Side chains at the interface of a minibinder for GTP cyclohydrolase 1

The target is bacterial GTP cyclohydrolase 1: MDKDKIIEGVKLILEGIGEDPVREGLIETPERVAKMYEELVCGYNDSAGTHLEKRFAVENNDIVMEKDIEFYSLCEHHILPFYGRAAIAYIPNGEVIGLSKMARTVEVFAKRLQLQERLTAQIADAFMNELKPKGVMVLIEAEHMCMTMRGIKKPGTKTVTSIARGAFDGNEQLQNKFFRMLERR

The starting binder has 63 residues: GPTEEEDEEESVRTHALAIILGAMYVDARIRGASEEEKRSVKDAYLRTWARLLAAEARLAARQ

Predicted complex (target, then binder):
């Protein structure tokens, strides 16, 4: 990310809406916004392979799930946020990863300009390609800010996407197990 | 009323401002800001988005 380009872009936006970017209330705004974007798009400089590299051998290949993984992303159509929670389950093939690495993998792809469907697929495919489990299933539930504004006082609408790969693909019993595990509080 | 060019400019400007306000709202959520701050930023975003939708509706009516 080029922070100086973002700073200049914000100044141009302020001028374009008829404001003075050097007035006291706005003098620091371009830098603050650029710093916010540094956090929101840092996934472009990150790699799922790095986070999924360290493995631990296991004898039992029972399904592993992490749920309620918070994420924030930007819709590429309007550059407006969507955010929510991800759940990832995989069936090991002799190896597992550390618990924190599933959330880190979500962040690699979420902290970019995105589509929710592509985000879901990229997470699933990163697991299949890097960890090579027997299967993976990913579900994302998110609120999109452009949809939230469409109705005054409407409850937040949530969009759900899911992807099944490997052993989960076309396997109703495993997919049902995924949803049962997801529902446990 | 506004010209087509003025509606196009309003649409672009309000979209750009909505982009800034959306980022500010997500930042407030990530930092765990107060409910008052999050609501204040979200309300500014909602007002800006409403202006965008009005400009877009006027542009659509010209076609």
């Amino acid at each position: 990310m080029d922070k100086d380009k973002i700073i200049e872009g914000v100044k141009l936006i302020l001028e374009g809406i008829g404001e003075d970017p050097v007035r006291e209330g706005l003098i620091e705004t371009p830098e603050r916004v650029a710093k916010m974007y540094e956090e929101l798009v840092c996934g472009y400089n990150d790699s799922a392979g790095t986070h999924l590299e360290k493995r631990f051998a296991v004898e039992n290949n029972d399904i592993v799930m992490e749920k309620d993984i918070e994420f924030y992303s930007l819709c590429e159509h309007h550059i407006l946020p969507f955010y929510g929670r991800a759940a990832i389950a995989y069936i090991p093939n002799g190896e597992v990863i550390g618990l924190s690495k599933m959330a880190r993998t979500v962040e690699v792809f979420a902290k970019r300009l995105q589509l929710q469907e592509r985000l879901t697929a990229q997470i699933a495919d990163a697991f299949m390609n890097e960890l090579k489990p027997k299967g993976v299933m990913v579900l994302i539930e998110a609120e999109h800010m452009c949809m939230t504004m469409r109705g005054i006082k409407k409850p937040g609408t949530k969009t759900v996407t899911s992807i099944a790969r490997g052993a989960f693909d076309g396997n109703e019993q495993l997919q049902n197990k995924f949803f049962r595990m997801l529902e446990r509080r | 009323g506004p010209t087509e060019e003025e509606d196009e400019e309003e649409s672009v400007r309000t979209h750009a401002l909505a982009i800034i306000l959306g980022a500010m709202y997500v930042d407030a959520r990530i930092r765990g800001a107060s409910e008052e701050e999050k609501r204040s930023v979200k309300d500014a975003y909602l007002r800006t988005w409403a202006r965008l939708l009005a400009a877009e509706a006027r542009l659509a009516a010209r076609q």

Every structure and binding outcome here is a computed prediction, and none has been measured in an experiment.

The first mutant is Y45L+R47I, on helix 2 of the binder. Y45 rests against target M145 and hydrogen bonds to its backbone, while R47 has no consistent partner on the target. This mutant is less likely to bind, by the model, and the starting design remains the incumbent, meaning the best design so far. The mutant cannot be placed reliably on the target. Leucine lacks the hydroxyl for that hydrogen bond, a plausible cost, though R47I may also contribute.

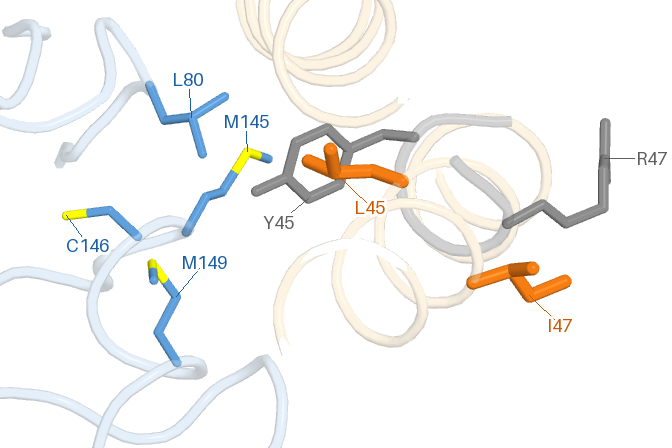
Y45L+R47I near target L80, M145, C146 and M149, with old side chains in gray, new ones in orange and target residues in blue. These views use one predicted model apiece and draw its polar contacts as dashes; only those that persist from model to model count as bonds in the text.

A23W+D27L changes helix 1, where binder A23 touches target Y37 and binder D27 touches target M36. The pair comes out behind in the prediction. No dependable bound arrangement emerges. Tryptophan may be too bulky for the space alanine occupies, but its effect cannot be separated from the loss of the aspartate.

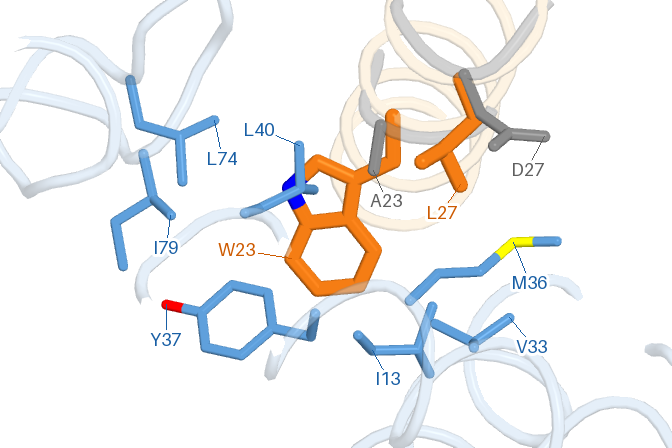
A23W+D27L among target residues including V33, M36, Y37 and L40.

R13L replaces a helix 1 arginine that lies against target I17 and hydrogen bonds to the backbone of target G16. Predicted binding is much stronger, and this mutant becomes the incumbent. L13 gives up the hydrogen bond and packs against both target residues. This patch of target helix is nonpolar, so leucine probably covers it without the cost of pulling a charged group away from water. A hydrogen bond is not always worth keeping.

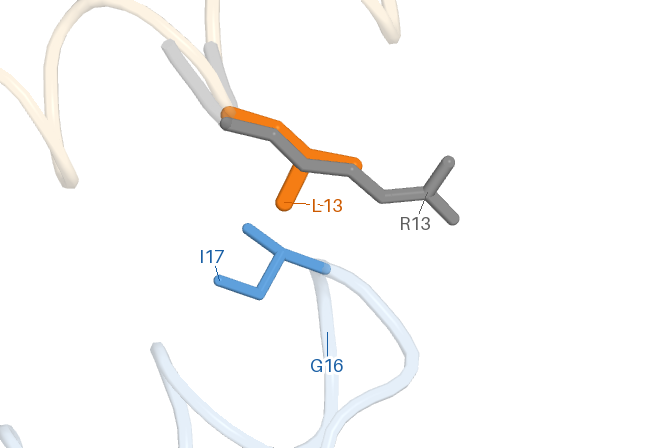
R13L beside target G16 and I17.

With L13 in place, Y45V puts a small branched residue where tyrosine packs against and hydrogen bonds to target M145. The edit is computed to be unfavorable. V45 still touches M145, but the hydrogen bond is gone. Elsewhere, binder I20 and W49 gain target V10 and H78, respectively, while binder L13 loses target I17. Nonpolar contact alone seems a poor substitute for the reach and hydroxyl of tyrosine.

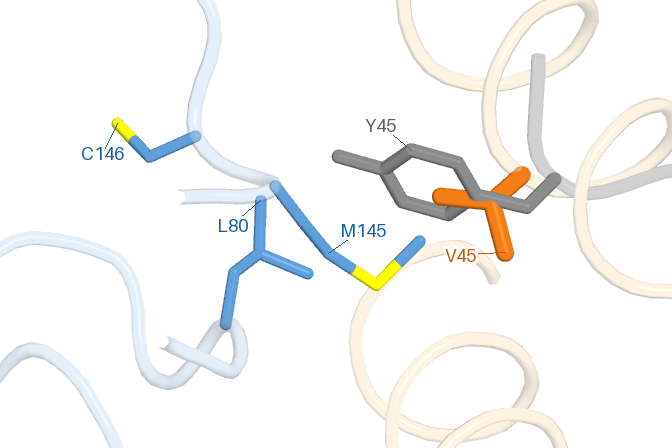
Y45V with target L80, M145 and C146.

I19R alters a helix 1 isoleucine that touches target I79 and whose backbone hydrogen bonds to target Y37. By the score, the mutant is inferior to the incumbent. R19 keeps both interactions, reaches target L80 and hydrogen bonds to the backbone of target H78. However, binder H15 loses its own hydrogen bond and packing with H78, and binder M24 loses target M36. Arginine appears to displace an existing partner while bringing charge into a largely nonpolar site.

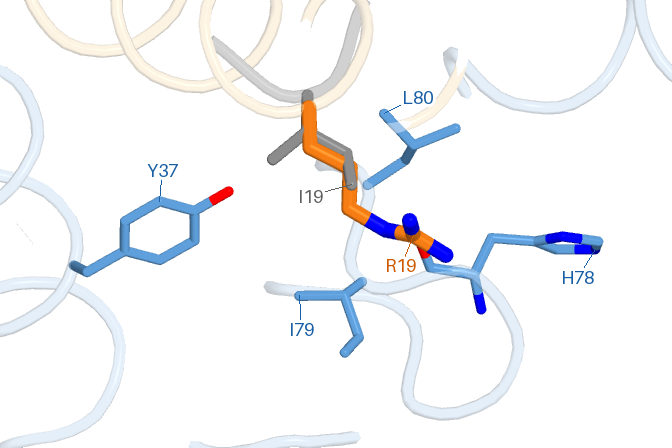
I19R with target Y37, H78, I79 and L80.

A23L enlarges the binder alanine that faces target Y37. Predicted binding is weaker. L23 touches target M36 as well as Y37, and neighboring contacts rearrange: binder M24 trades target M36 for T29, and binder R29 gains a hydrogen bond to target Y72. The likely reading is that a small residue lets the two helices sit closely, and that extra bulk disturbs the fit even as it adds contacts.

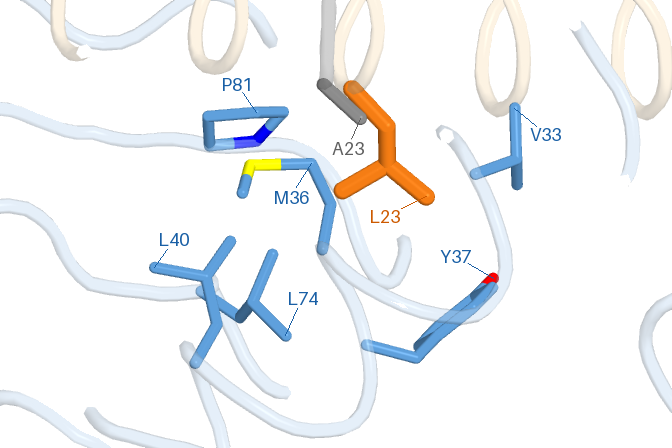
A23L among target residues including M36, Y37 and L40.

I19L+Y25N edits two helix 1 positions. I19 contacts target I79 and Y37, and the Y25 ring lies against target Y83 and M145. This mutant is far less likely to bind, by the model. Its position on the target is too uncertain for contacts to be read. Exchanging a broad ring for a short polar amide could remove much of the packing, although the different branching of leucine may matter too.

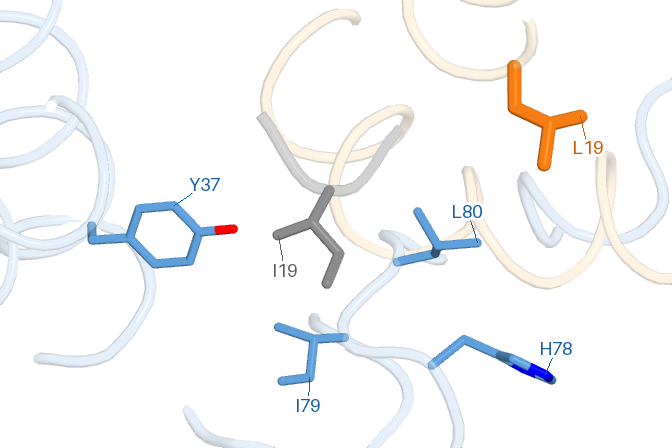
The I19L edit, overlaid on the earlier design's pose, with target Y37, H78, I79 and L80.

R29F+K42N removes a positive charge from each binder helix. R29 lies along target Y72 and Y83, and K42 forms a salt bridge with target E143. The prediction puts this mutant far behind the incumbent. It yields no trustworthy complex. A rigid phenyl ring may fit the two tyrosines less well than flexible arginine, and asparagine cannot form the salt bridge, but the pair does not tell us how the cost divides.

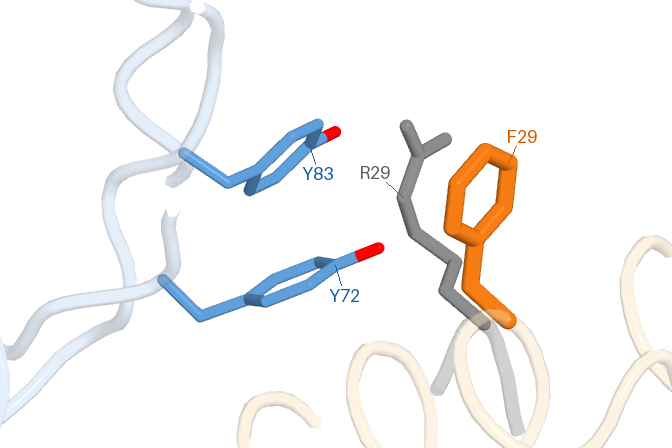
The R29F edit beside target Y72 and Y83.

Y45R substitutes arginine for the binder tyrosine that covers target M145 and bonds to its backbone. The change is computed to be strongly unfavorable, and the model no longer settles on a binding mode. Arginine is long and can donate hydrogen bonds, so those properties are evidently not enough. The site probably prefers an uncharged ring that holds its donor in a fixed position.

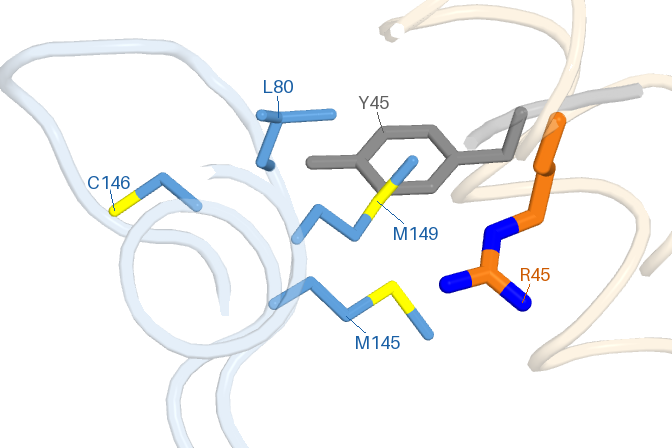
Y45R with target L80, M145, C146 and M149.

Y25F removes only the hydroxyl from the binder ring that touches target Y83 and M145. The mutant is inferior by the score. F25 retains both partners, and binder W49 gains target M149, so the contacts do not explain the decline.

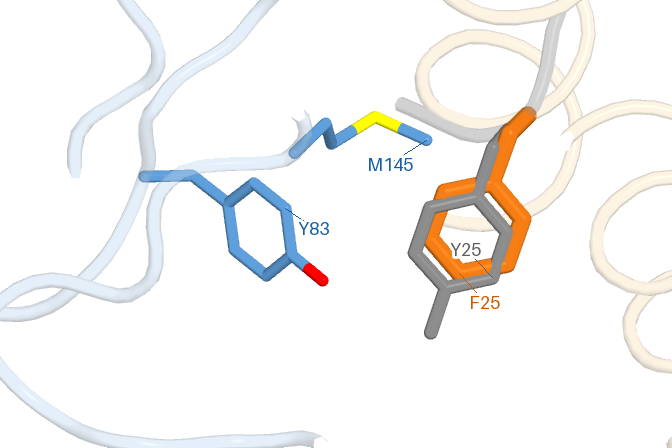
Y25F against target Y83 and M145.

K42F places an aromatic ring at the helix 2 position that pairs with target E143. Predicted binding is about the same, and the incumbent keeps its lysine. F42 loses the salt bridge and leans on target M145 instead. Either the new packing offsets the loss or the salt bridge contributes little, as is common for charge pairs exposed to water.

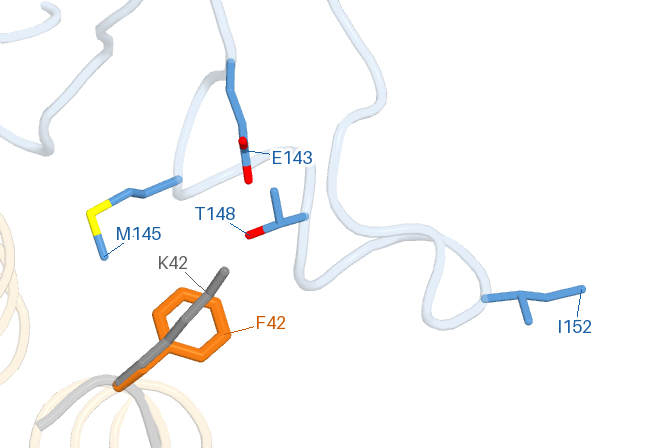
K42F near target E143, M145, T148 and I152.

L52F changes a helix 2 leucine that makes no lasting contact with the target. This mutant comes out ahead in the prediction, and the incumbent now carries R13L+L52F. F52 has no lasting contact in this structure either, but binder W49, about one turn away, now touches target H78. The larger ring may help position the tryptophan, though the contacts give only indirect support for that idea.

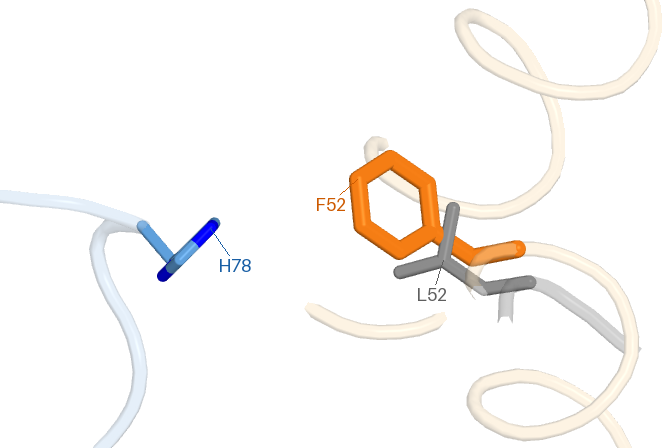
L52F with target H78.

A16G removes the methyl group with which this helix 1 position touches target I13. The model finds the mutant about as likely to bind as the incumbent, so the edit is not adopted here. Glycine only grazes I13. That small contact seems to contribute little, and the usual cost of glycine in a helix is not apparent.

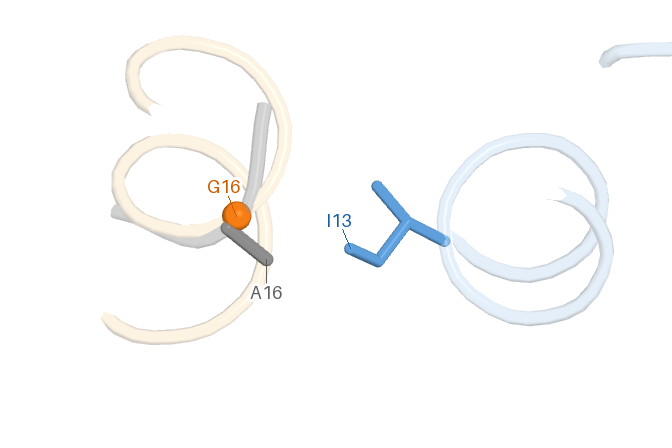
A16G next to target I13.

I20E introduces a carboxylate in helix 1, where isoleucine nestles against target V10 and I13. Predicted binding is much weaker. The binder has no reliable placement on the target. Neither of those nonpolar side chains can compensate for a charge, so burying glutamate here is probably very costly.

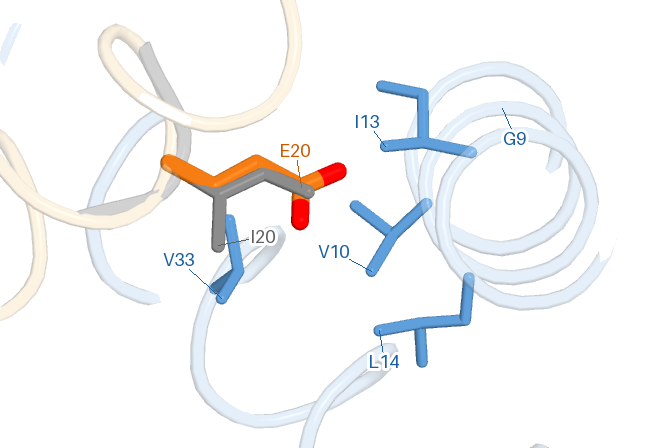
I20E, overlaid on the earlier design's pose, with target G9, V10, I13, L14 and V33.

D27E+R29P changes the binder aspartate that touches target M36 and the arginine that lies along target Y72 and Y83. By the score, this mutant is far inferior. E27 still reaches M36, whereas P29 holds neither tyrosine, although binder V26 picks up Y83. Proline is the likelier cause, since it removes the long side chain and tends to disrupt helices, but neither edit is tested alone.

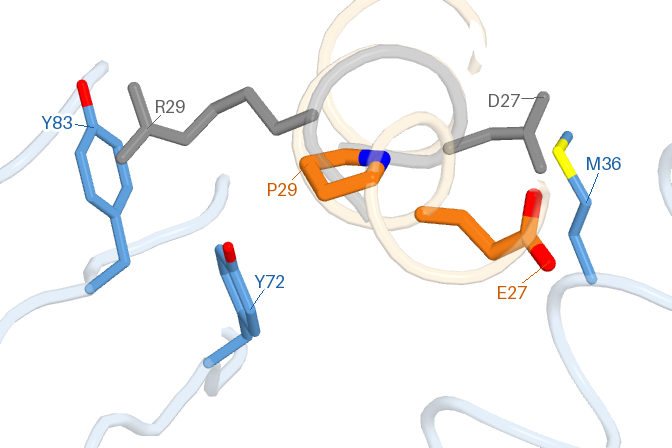
D27E+R29P with target M36, Y72 and Y83.

Y25I puts a branched aliphatic residue in place of the binder ring that spans target Y83 and M145. The edit is computed to be unfavorable. I25 keeps M145 but loses Y83, while binder I30 gains target M36. Isoleucine may be too short to bridge the two partners. Since phenylalanine bridges them and also falls behind, the whole tyrosine, hydroxyl included, appears to matter.

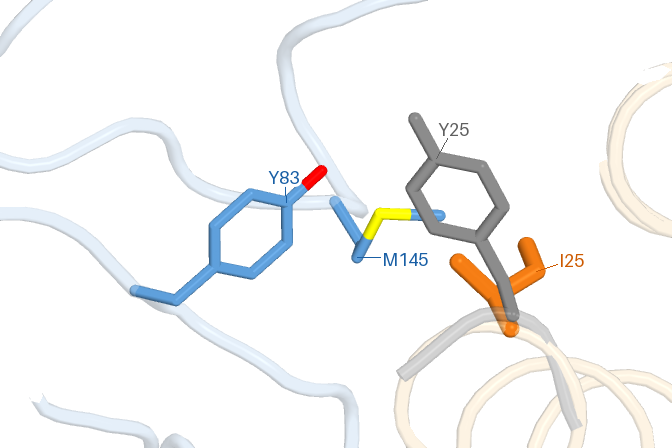
Y25I with target Y83 and M145.

A16G+M24L combines two helix 1 edits. A16 touches target I13, and M24 only brushes target V33 and M36. The mutant is more likely to bind, by the model, and both edits pass into the incumbent. Binder G16 makes scant contact with I13, but L24 sits against target T29, R32 and V33. Binder I20 gains target L14 and binder I30 gains target M36, although binder R31 now lies near target R32, a possible repulsion. Because A16G alone makes little difference, the gain probably comes from leucine fitting the target helix better, perhaps helped by the room glycine leaves.

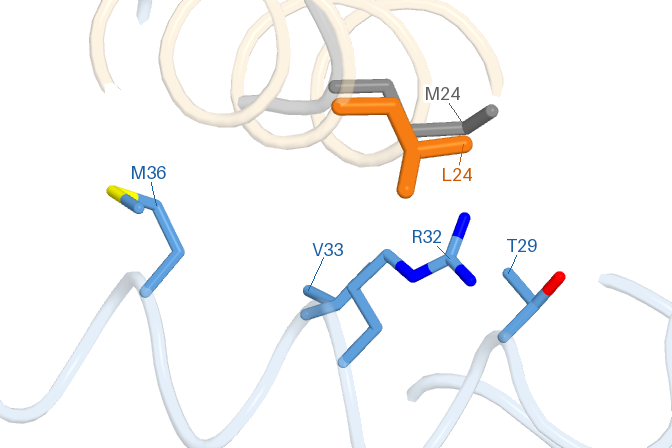
The M24L edit with target T29, R32, V33 and M36.

I19M gives the binder a flexible, unbranched side chain where isoleucine touches target I79. The two designs come out roughly level in the prediction, and I19 stays. M19 maintains the I79 contact, and binder A23 gains target M36. Taken with I19R, this suggests that the site tolerates a change in nonpolar shape more readily than a charge.

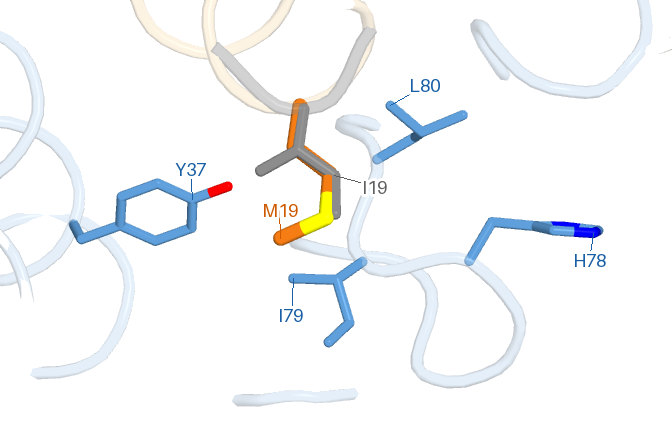
I19M with target Y37, H78, I79 and L80.

The best design of the series carries R13L+A16G+M24L+L52F, and its predicted binding is much stronger than that of the start. Its sequence is: GPTEEEDEEESVLTHGLAIILGALYVDARIRGASEEEKRSVKDAYLRTWARFLAAEARLAARQ

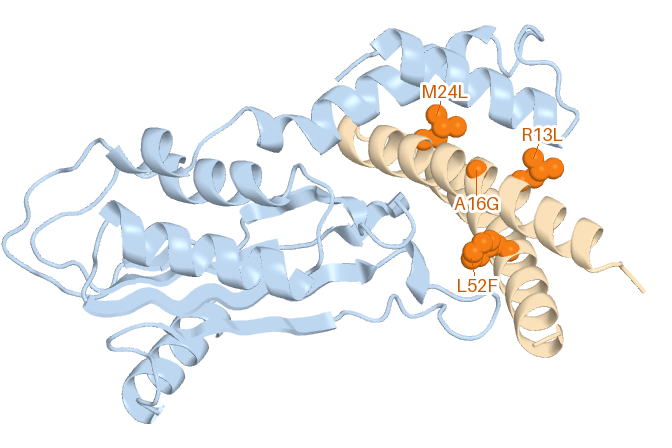
The whole final complex, with the target in pale blue, the binder in pale orange and side chains that differ from the start as orange spheres.

For this target, the predictions favor a mostly nonpolar face on binder helix 1, with each side chain sized to its site. Binder L13 and L17 cover target I17, binder I20 meets target V10, I13 and L14, and binder L24 fits against target T29, R32 and V33. Binder position 19 takes isoleucine or methionine against target I79. Position 23 does best as alanine opposite target Y37, and position 16 accepts alanine or glycine.

The predictions also favor tyrosine at binder positions 25 and 45, on target M145, with Y25 reaching target Y83 and Y45 bonding to the M145 backbone. In the final model, binder H15 and W49 hydrogen bond to the backbones of target H78 and C146, respectively, and binder F52 now touches H78. Binder R29 lies along target Y72 and Y83 and seems worth keeping, although it is changed only in paired edits. The salt bridge from binder K42 to target E143 can be exchanged for aromatic packing.

The changes to avoid, by these predictions, are arginine at binder positions 13, 19 and 45, a negative charge at 20, added bulk at 23, the loss of either tyrosine, and probably proline within helix 1.